Designing a minibinder against a DUF2141 protein

The target was a DUF2141 domain-containing protein from Gallionellaceae, possibly one domain of a longer chain.

Target sequence: MASILILLSQNCFADDSSGNLTIQVRGLLHERGQVIANLFREGDDVMQIEKAYLRTQGNISGNQTRLVFQNLKYGKYAVSVFHDGNGNGNLDHNLLSLPAEPLGFSNGFQLGLFSGLPSFEKLQFVFGPGADTIEITVK

Its site combined nonpolar residues from helices (L91, L95, L96), strands (L103, F105) and loops (M47, I49, L111, L113, L117, P118) with charged ones, including D45, E50, D92, E101 and K139. The binder was a helical protein of 66 residues that met this site mainly through helix 2.

Starting design: MREELEREVRRAYRLLRELARRKGPSFEYDRIAYLIAYYYKSQMNLREQIRKIRKIIRVIKRLMAQ

Predicted structure:
């Protein structure tokens, strides 16, 4: 009796409110290293990379890669990505290189004269059953 | 030390704006602006933050001299 209830509980409760978020990353200049994606929740400071809610990484094929956050609760998020060209995972090192490795942001945000710095409001998107994939172009 | 960090951050952005004024806009300068904000918001101690910002200031000054 208890074992059957436990199985039903496990199968019934999580799936309706969560799913896999896919991030299609384009604009990579070479295949060396990896791409790191940082996921932020509403209320997070997207400039505090070390405090990202989730982080994932993936290898590069051609000028692009596909990253996935598995079993993510539906809701509002922001994503930043960067190309870790030497594979060391150290954001500091890659950003100190001149020229620095490319960066990208969710919601079509691009760094520039008039866009200012990224913020959660500027980067935010809604993740849900019909909206489970975003595309980010790095520059 | 917090006040010193804020002065150095303001100085770095001022110099970066002057660089962009003299040489024109560039993705490289946009990335430098991002890096200043990253260090300012980072979890490292204040002495290390100031050291990193001062290093960026030296980079900006080199770019201006070119």
């Amino acid at each position: 009796m208890a074992s059957i209830l436990i199985l039903l509980s496990q199968n019934c409760f999580a799936d309706d409110s969560s799913g896999n978020l896919t991030i299609q990353v384009r604009g990579l200049l070479h295949e060396r290293g990896q791409v790191i994606a940082n996921l932020f929740r509403e209320g997070d400071d997207v400039m505090q990379i070390e405090k990202a809610y989730l982080r994932t990484q993936g290898n590069i094929s051609g000028n692009q890669t596909r990253l996935v956050f598995q079993n993510l609760k539906y809701g509002k998020y922001a994503v930043s990505v960067f190309h870790d060209g030497n594979g060391n995972g150290n954001l500091d090192h890659n950003l100190l290189s001149l020229p620095a490795e490319p960066l990208g942001f969710s919601n079509g945000f691009q760094l520039g004269l008039f866009s200012g710095l990224p913020s959660f409001e500027k980067l935010q998107f809604v993740f849900g059953p019909g909206a489970d994939t975003i595309e980010i172009t790095v520059k | 030390m917090r006040e010193e960090l804020e002065r150095e951050v303001r100085r770095a952005y001022r110099l970066l704006r002057e660089l962009a004024r003299r040489k024109g806009p560039s993705f490289e300068y946009d990335r430098i602006a991002y890096l200043i904000a990253y260090y300012y918001k980072s979890q490292m101690n204040l002495r290390e933050q100031i050291r990193k910002i001062r290093k960026i200031i030296r980079v900006i000054k080199r770019l201006m001299a070119q």

All structures and binding effects here came from computation, with nothing measured. Each mutant was built on, and compared with, the best design so far, called the template. Edits always refer to the binder.

1. I'd call R31M a heavy loser for predicted binding. In helix 2, R31 had only grazed the target's A100, E101 and K139, yet with methionine the model could not place the binder reliably. Such faint contacts did not explain so large a loss.

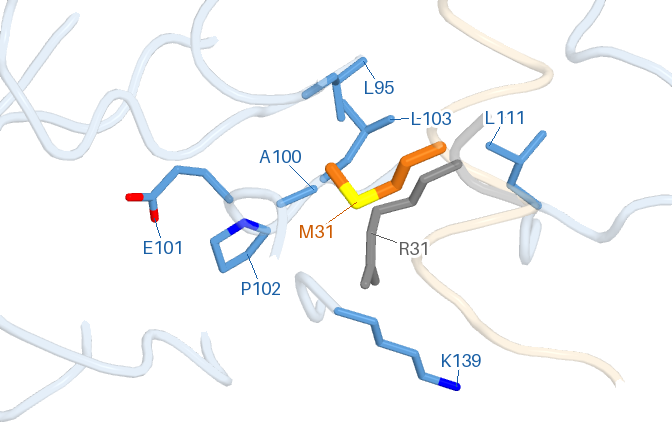
R31M near target L95, A100, E101, L103 and K139, with the old side chain gray, the new one orange and target residues blue. Each close-up shows one of several predicted models, with close polar atoms joined by dashes; the text counts only contacts that most of the models share.

2. With Q43D, recognition of the target was predicted to continue about unaltered. This loop glutamine had brushed the target's Q48, E50 and K51, and aspartate formed a salt bridge with K51. Nearby E50, also negative, may have offset the attraction.

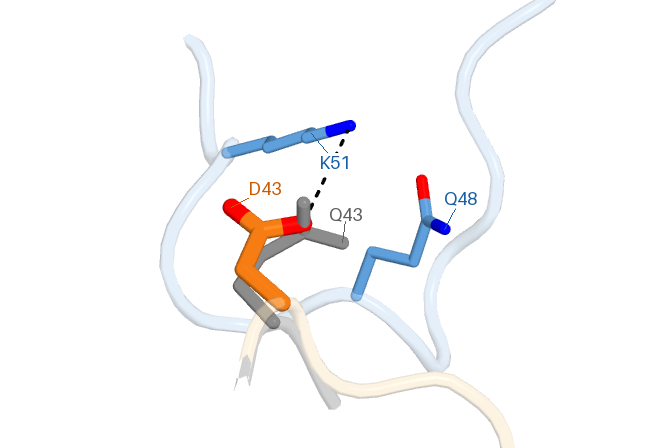
Q43D with target Q48 and K51.

3. Of the template and the F27R mutant, the better predicted binder was the mutant. Both side chains lay against the target's K139 from helix 2, and the binder's Y39 gained a hydrogen bond to target D92. Arginine may have suited this polar spot better than an aromatic ring, though its own contact revealed little. F27R entered the template.

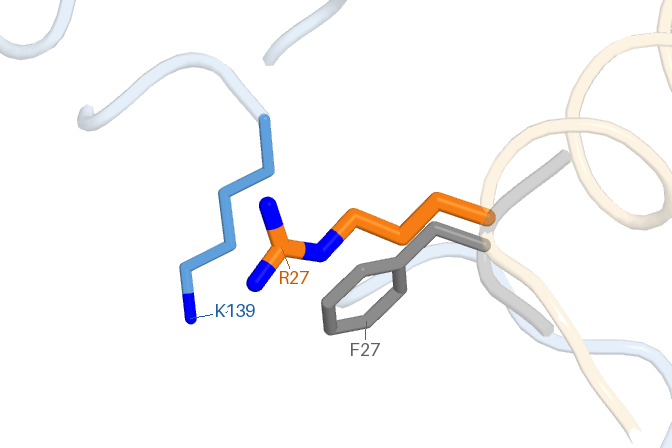
F27R beside target K139.

4. The R31Y change hurt predicted binding. In the new template, R31 rested on the target's A100 and hydrogen-bonded to the K139 backbone. Tyrosine contacted L95, A100, E101 and L103, and the binder's R27 took over the backbone bond, but its L35 lost contact with target D92. The rigid ring perhaps disturbed the seating of the helix.

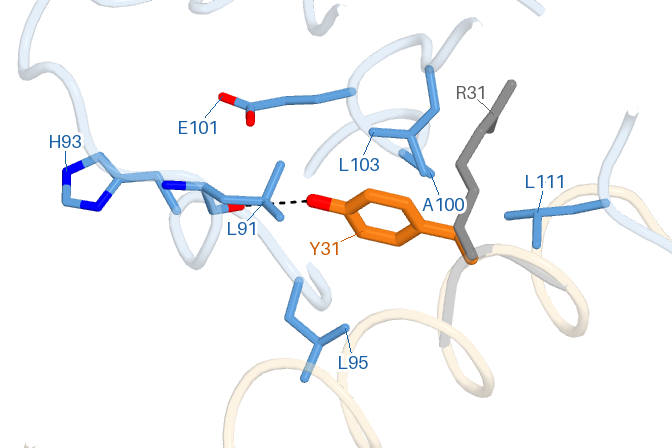
R31Y among target L95, A100, E101 and L103.

5. I'd call S42H a loser for modelled binding, by a wide margin. The loop serine had scarcely reached the target's E50, whereas histidine lay against it and formed a hydrogen bond. However, the binder's L35 contact and Y39 hydrogen bond with target D92 both disappeared. The larger residue seemed to gain one interaction at the expense of more useful ones.

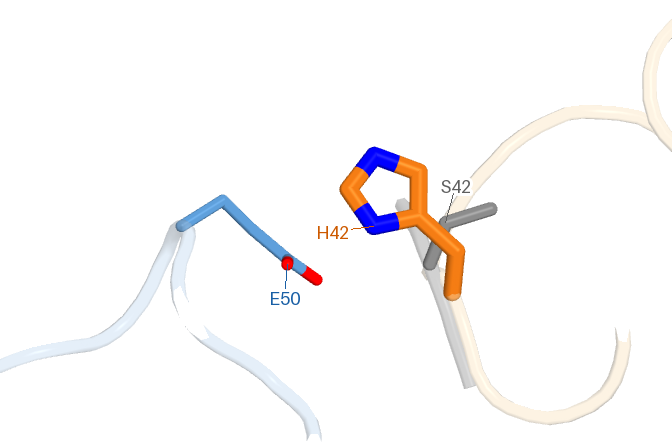
S42H beside target E50.

6. When R31M was made on this template, predicted recognition stayed much the same. Methionine kept the contact with target A100 and added L103, while the binder's R27 replaced R31 in bonding to the K139 backbone. Only F27R distinguished this mutant from the first, suggesting that one arginine could cover for the other.

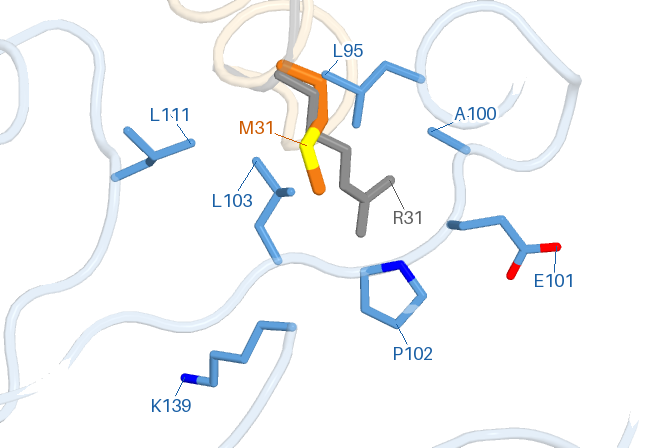
R31M with target A100, L103, K139 and their neighbors.

7. Between the template and the R31Q mutant, neither was clearly the better predicted binder. Glutamine exchanged arginine's contacts with target A100 and K139 for a hydrogen bond to the E101 backbone. With R27 present, position 31 apparently did not need a charge.

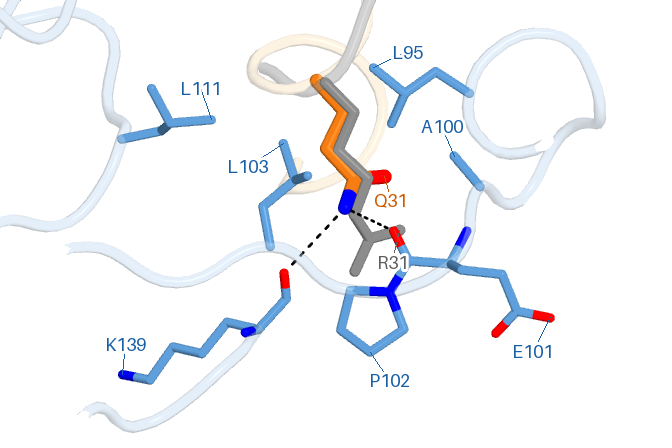
R31Q near target A100, E101 and K139.

8. The K41L change severely hurt predicted binding. In helix 2, K41 had formed a salt bridge with the target's D45 and leaned on M47, and the mutant had no dependable binding pose. Leucine is nonpolar but cannot pair with a carboxylate, so the lost salt bridge was the likely cause.

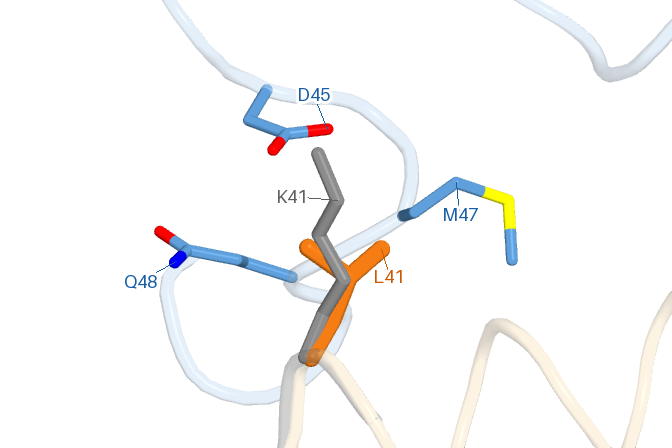
K41L, laid onto the template's pose, with target D45, M47 and Q48.

9. I'd call A33M a winner for predicted binding. Alanine in helix 2 had hardly reached the target's L117, while methionine settled against L111, G116 and L117. Its long, flexible side chain probably filled unused space along this nonpolar loop. A33M was carried forward.

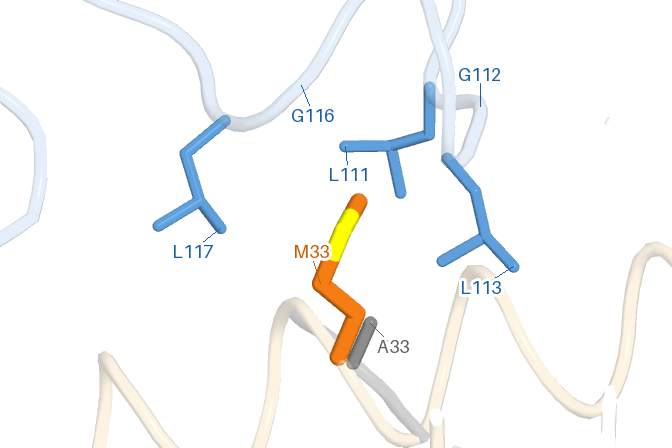
A33M beside target L111, G116 and L117.

10. When Q43D was made on the updated template, modelled recognition was essentially unchanged. Glutamine had skimmed the target's E50 and K51; aspartate now sat close to the like charge of E50, while the binder's Y38 gained a hydrogen bond to that residue. Repulsion and the new bond may have cancelled out.

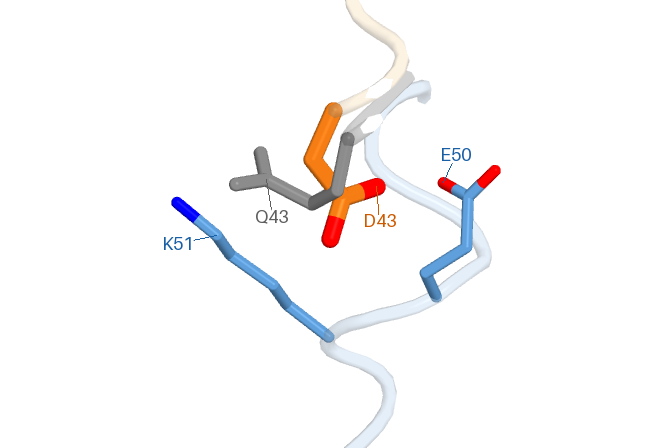
Q43D with target E50 and K51.

11. Of the template and the M33F mutant, the stronger predicted binder was the template. Phenylalanine retained methionine's contacts with target L111, G116 and L117 and added G112 and L113. Touching more residues was evidently not enough, and the stiff ring may have fitted the loop less comfortably.

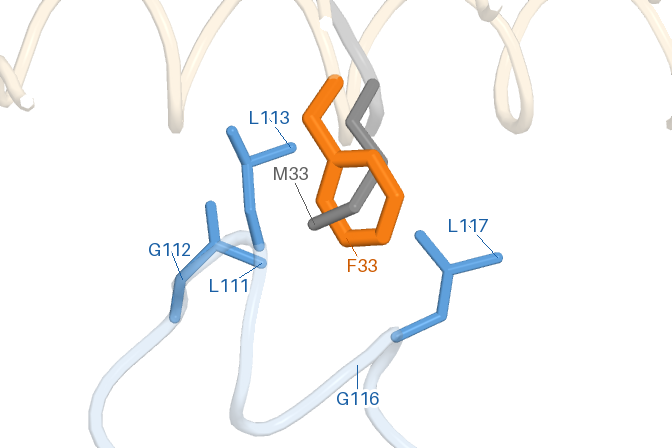
M33F along target L111, G112, L113, G116 and L117.

12. The A20Y change weakened computed binding. Alanine in helix 1 had no lasting contact with the target. Tyrosine reached target L113, and the binder's R31 gained a hydrogen bond to the E101 backbone. These gains left the decline unexplained.

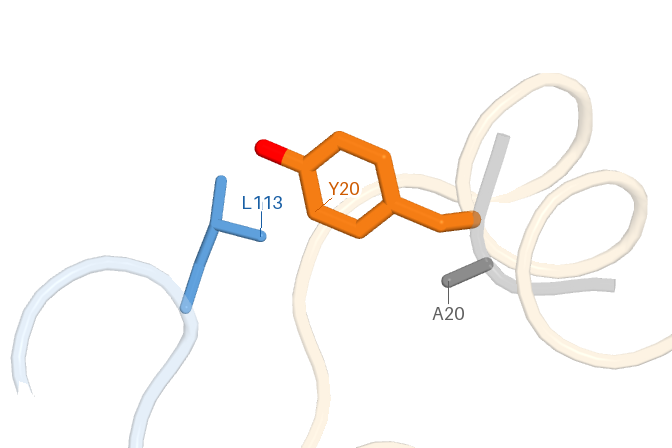
A20Y beside target L113.

13. I'd call I56L a winner in terms of expected binding. Isoleucine in helix 3 had made no consistent target contact, but leucine, which branches farther from the backbone, reached the target's L96. The binder's Y29 also gained contact with target L113, and its K41 shifted its packing from M47 to D45. The new pairing of leucines plausibly extended the nonpolar interface, and I56L joined the template.

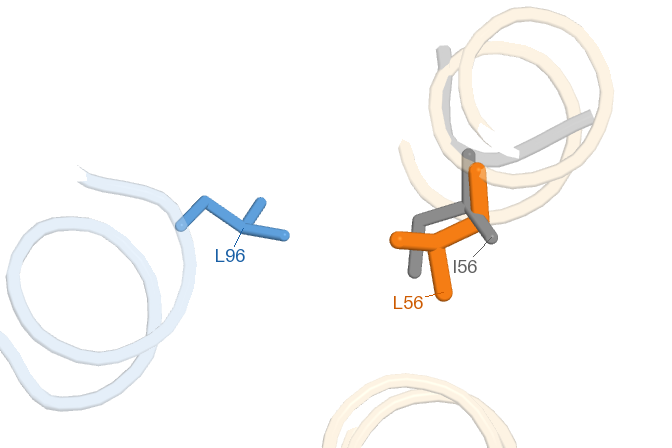
I56L beside target L96.

14. With Y34F, predicted recognition held about steady. Y34, in the middle of helix 2, lay among the target's M47, L95, L103, F105, L111 and P118. Phenylalanine kept all of these and added I49 and L91. The hydroxyl therefore seemed dispensable in this greasy pocket.

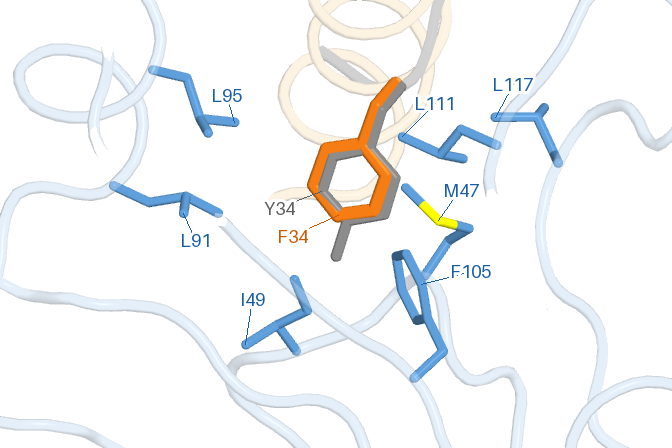
Y34F among target M47, I49, L91, L95, F105 and L111.

15. Between the template and the Y38W mutant, the template was the better modelled binder. Both rings sat on the target's I49 and L91 from helix 2. The unchanged partners gave no clear explanation, although tryptophan may have been too bulky for the space.

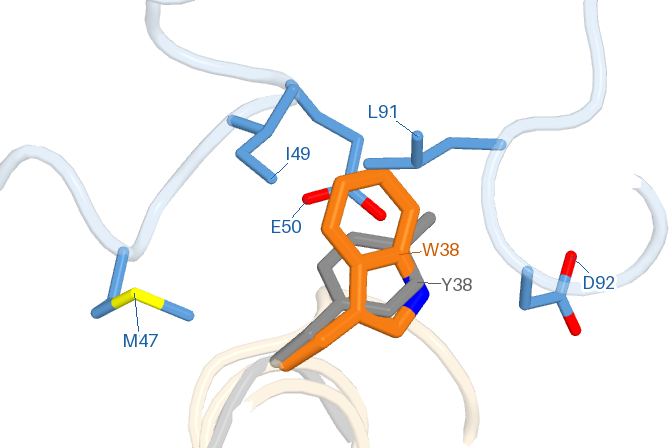
Y38W with target I49, L91 and their neighbors.

16. The A37P change harmed predicted binding. Proline kept alanine's contacts with target M47 and L117, but the binder's M33 lost G116 and L117. New contacts from binder P25 to target L113, and from R31 to the E101 backbone, did not compensate. Proline cannot donate a backbone hydrogen bond and probably distorted helix 2.

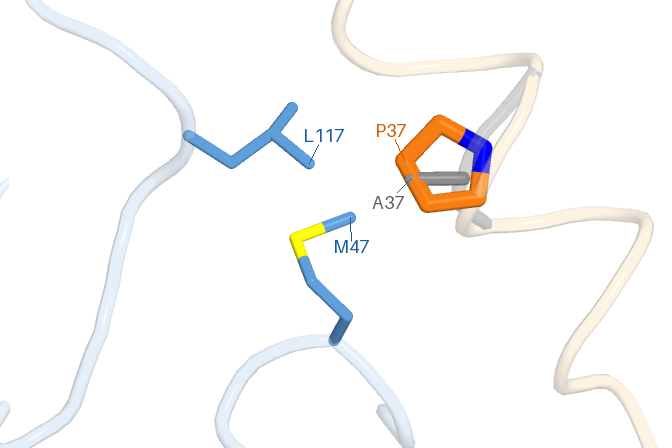
A37P with target M47 and L117.

17. I'd call R31I neutral for predicted binding. Isoleucine touched the target's L95 in place of A100 and K139, while the binder's R27 bonded to the backbones of E101 and K139. The binder's L56 lost contact with target L96. Once more, R27 appeared to take up the polar role.

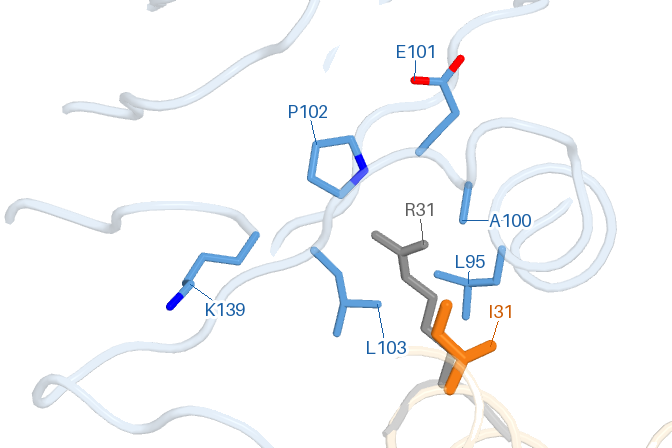
R31I near target L95, A100, E101 and K139.

18. With Y38F, recognition of the target was expected to remain much as before. Phenylalanine covered the target's I49 and L91 just as tyrosine had. Taken with the tryptophan mutant, this suggested that ring size mattered more than the hydroxyl.

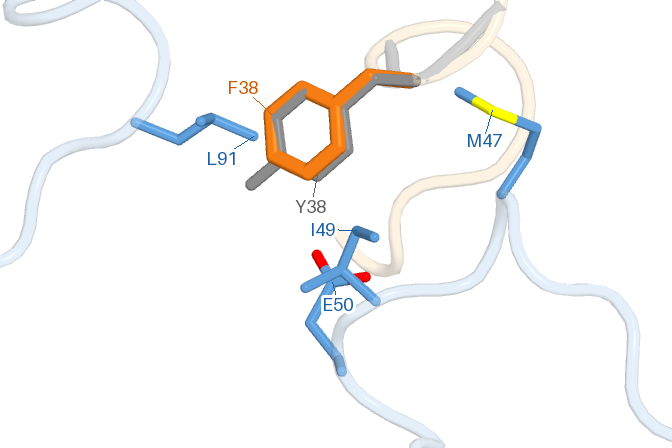
Y38F with target I49, L91 and their neighbors.

The best design overall carried F27R, A33M and I56L. It was predicted to bind far better than the starting design, with a confidently modelled interface.

Final design: MREELEREVRRAYRLLRELARRKGPSREYDRIMYLIAYYYKSQMNLREQIRKIRKLIRVIKRLMAQ

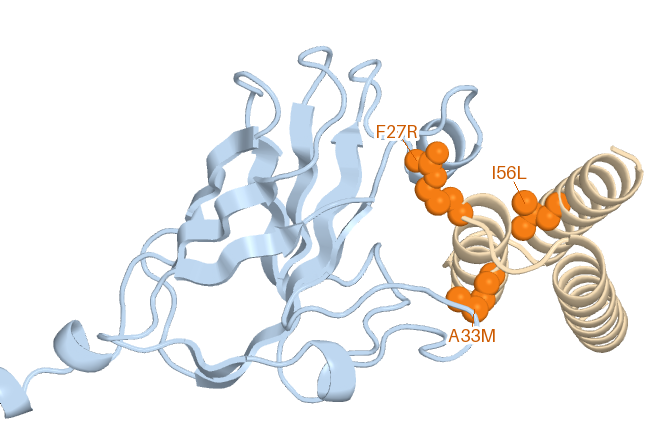
The final complex, with the target pale blue, the binder pale orange and the side chains that differ from the start as orange spheres.

The predictions favored an unbroken helix 2 laying nonpolar side chains across the site. Binder position 34 made the broadest contact, around target L95, L103 and F105, and position 38 covered I49 and L91; either tyrosine or phenylalanine served at each. Methionine at 33 suited the target's L111 to L117 loop, alanine at 37 sat on M47 and L117, and leucines at 35 and 56 met L96.

Among polar contacts, the predictions favored keeping binder K41 paired with target D45, and Y39 and K52 engaged with D92. Arginine was preferred to phenylalanine at 27, although it held no steady contact in the final complex. With it present, position 31 accepted arginine, methionine, glutamine or isoleucine. Aspartate at 43 brought no predicted advantage.

The choices to avoid were leucine at 41, histidine at 42, proline at 37, methionine at 31 without R27, and bulky rings in the form of tyrosine at 20 or 31, phenylalanine at 33 and tryptophan at 38. Several of these added contacts yet lowered predicted binding, so a good fit appeared to count for more than extra reach.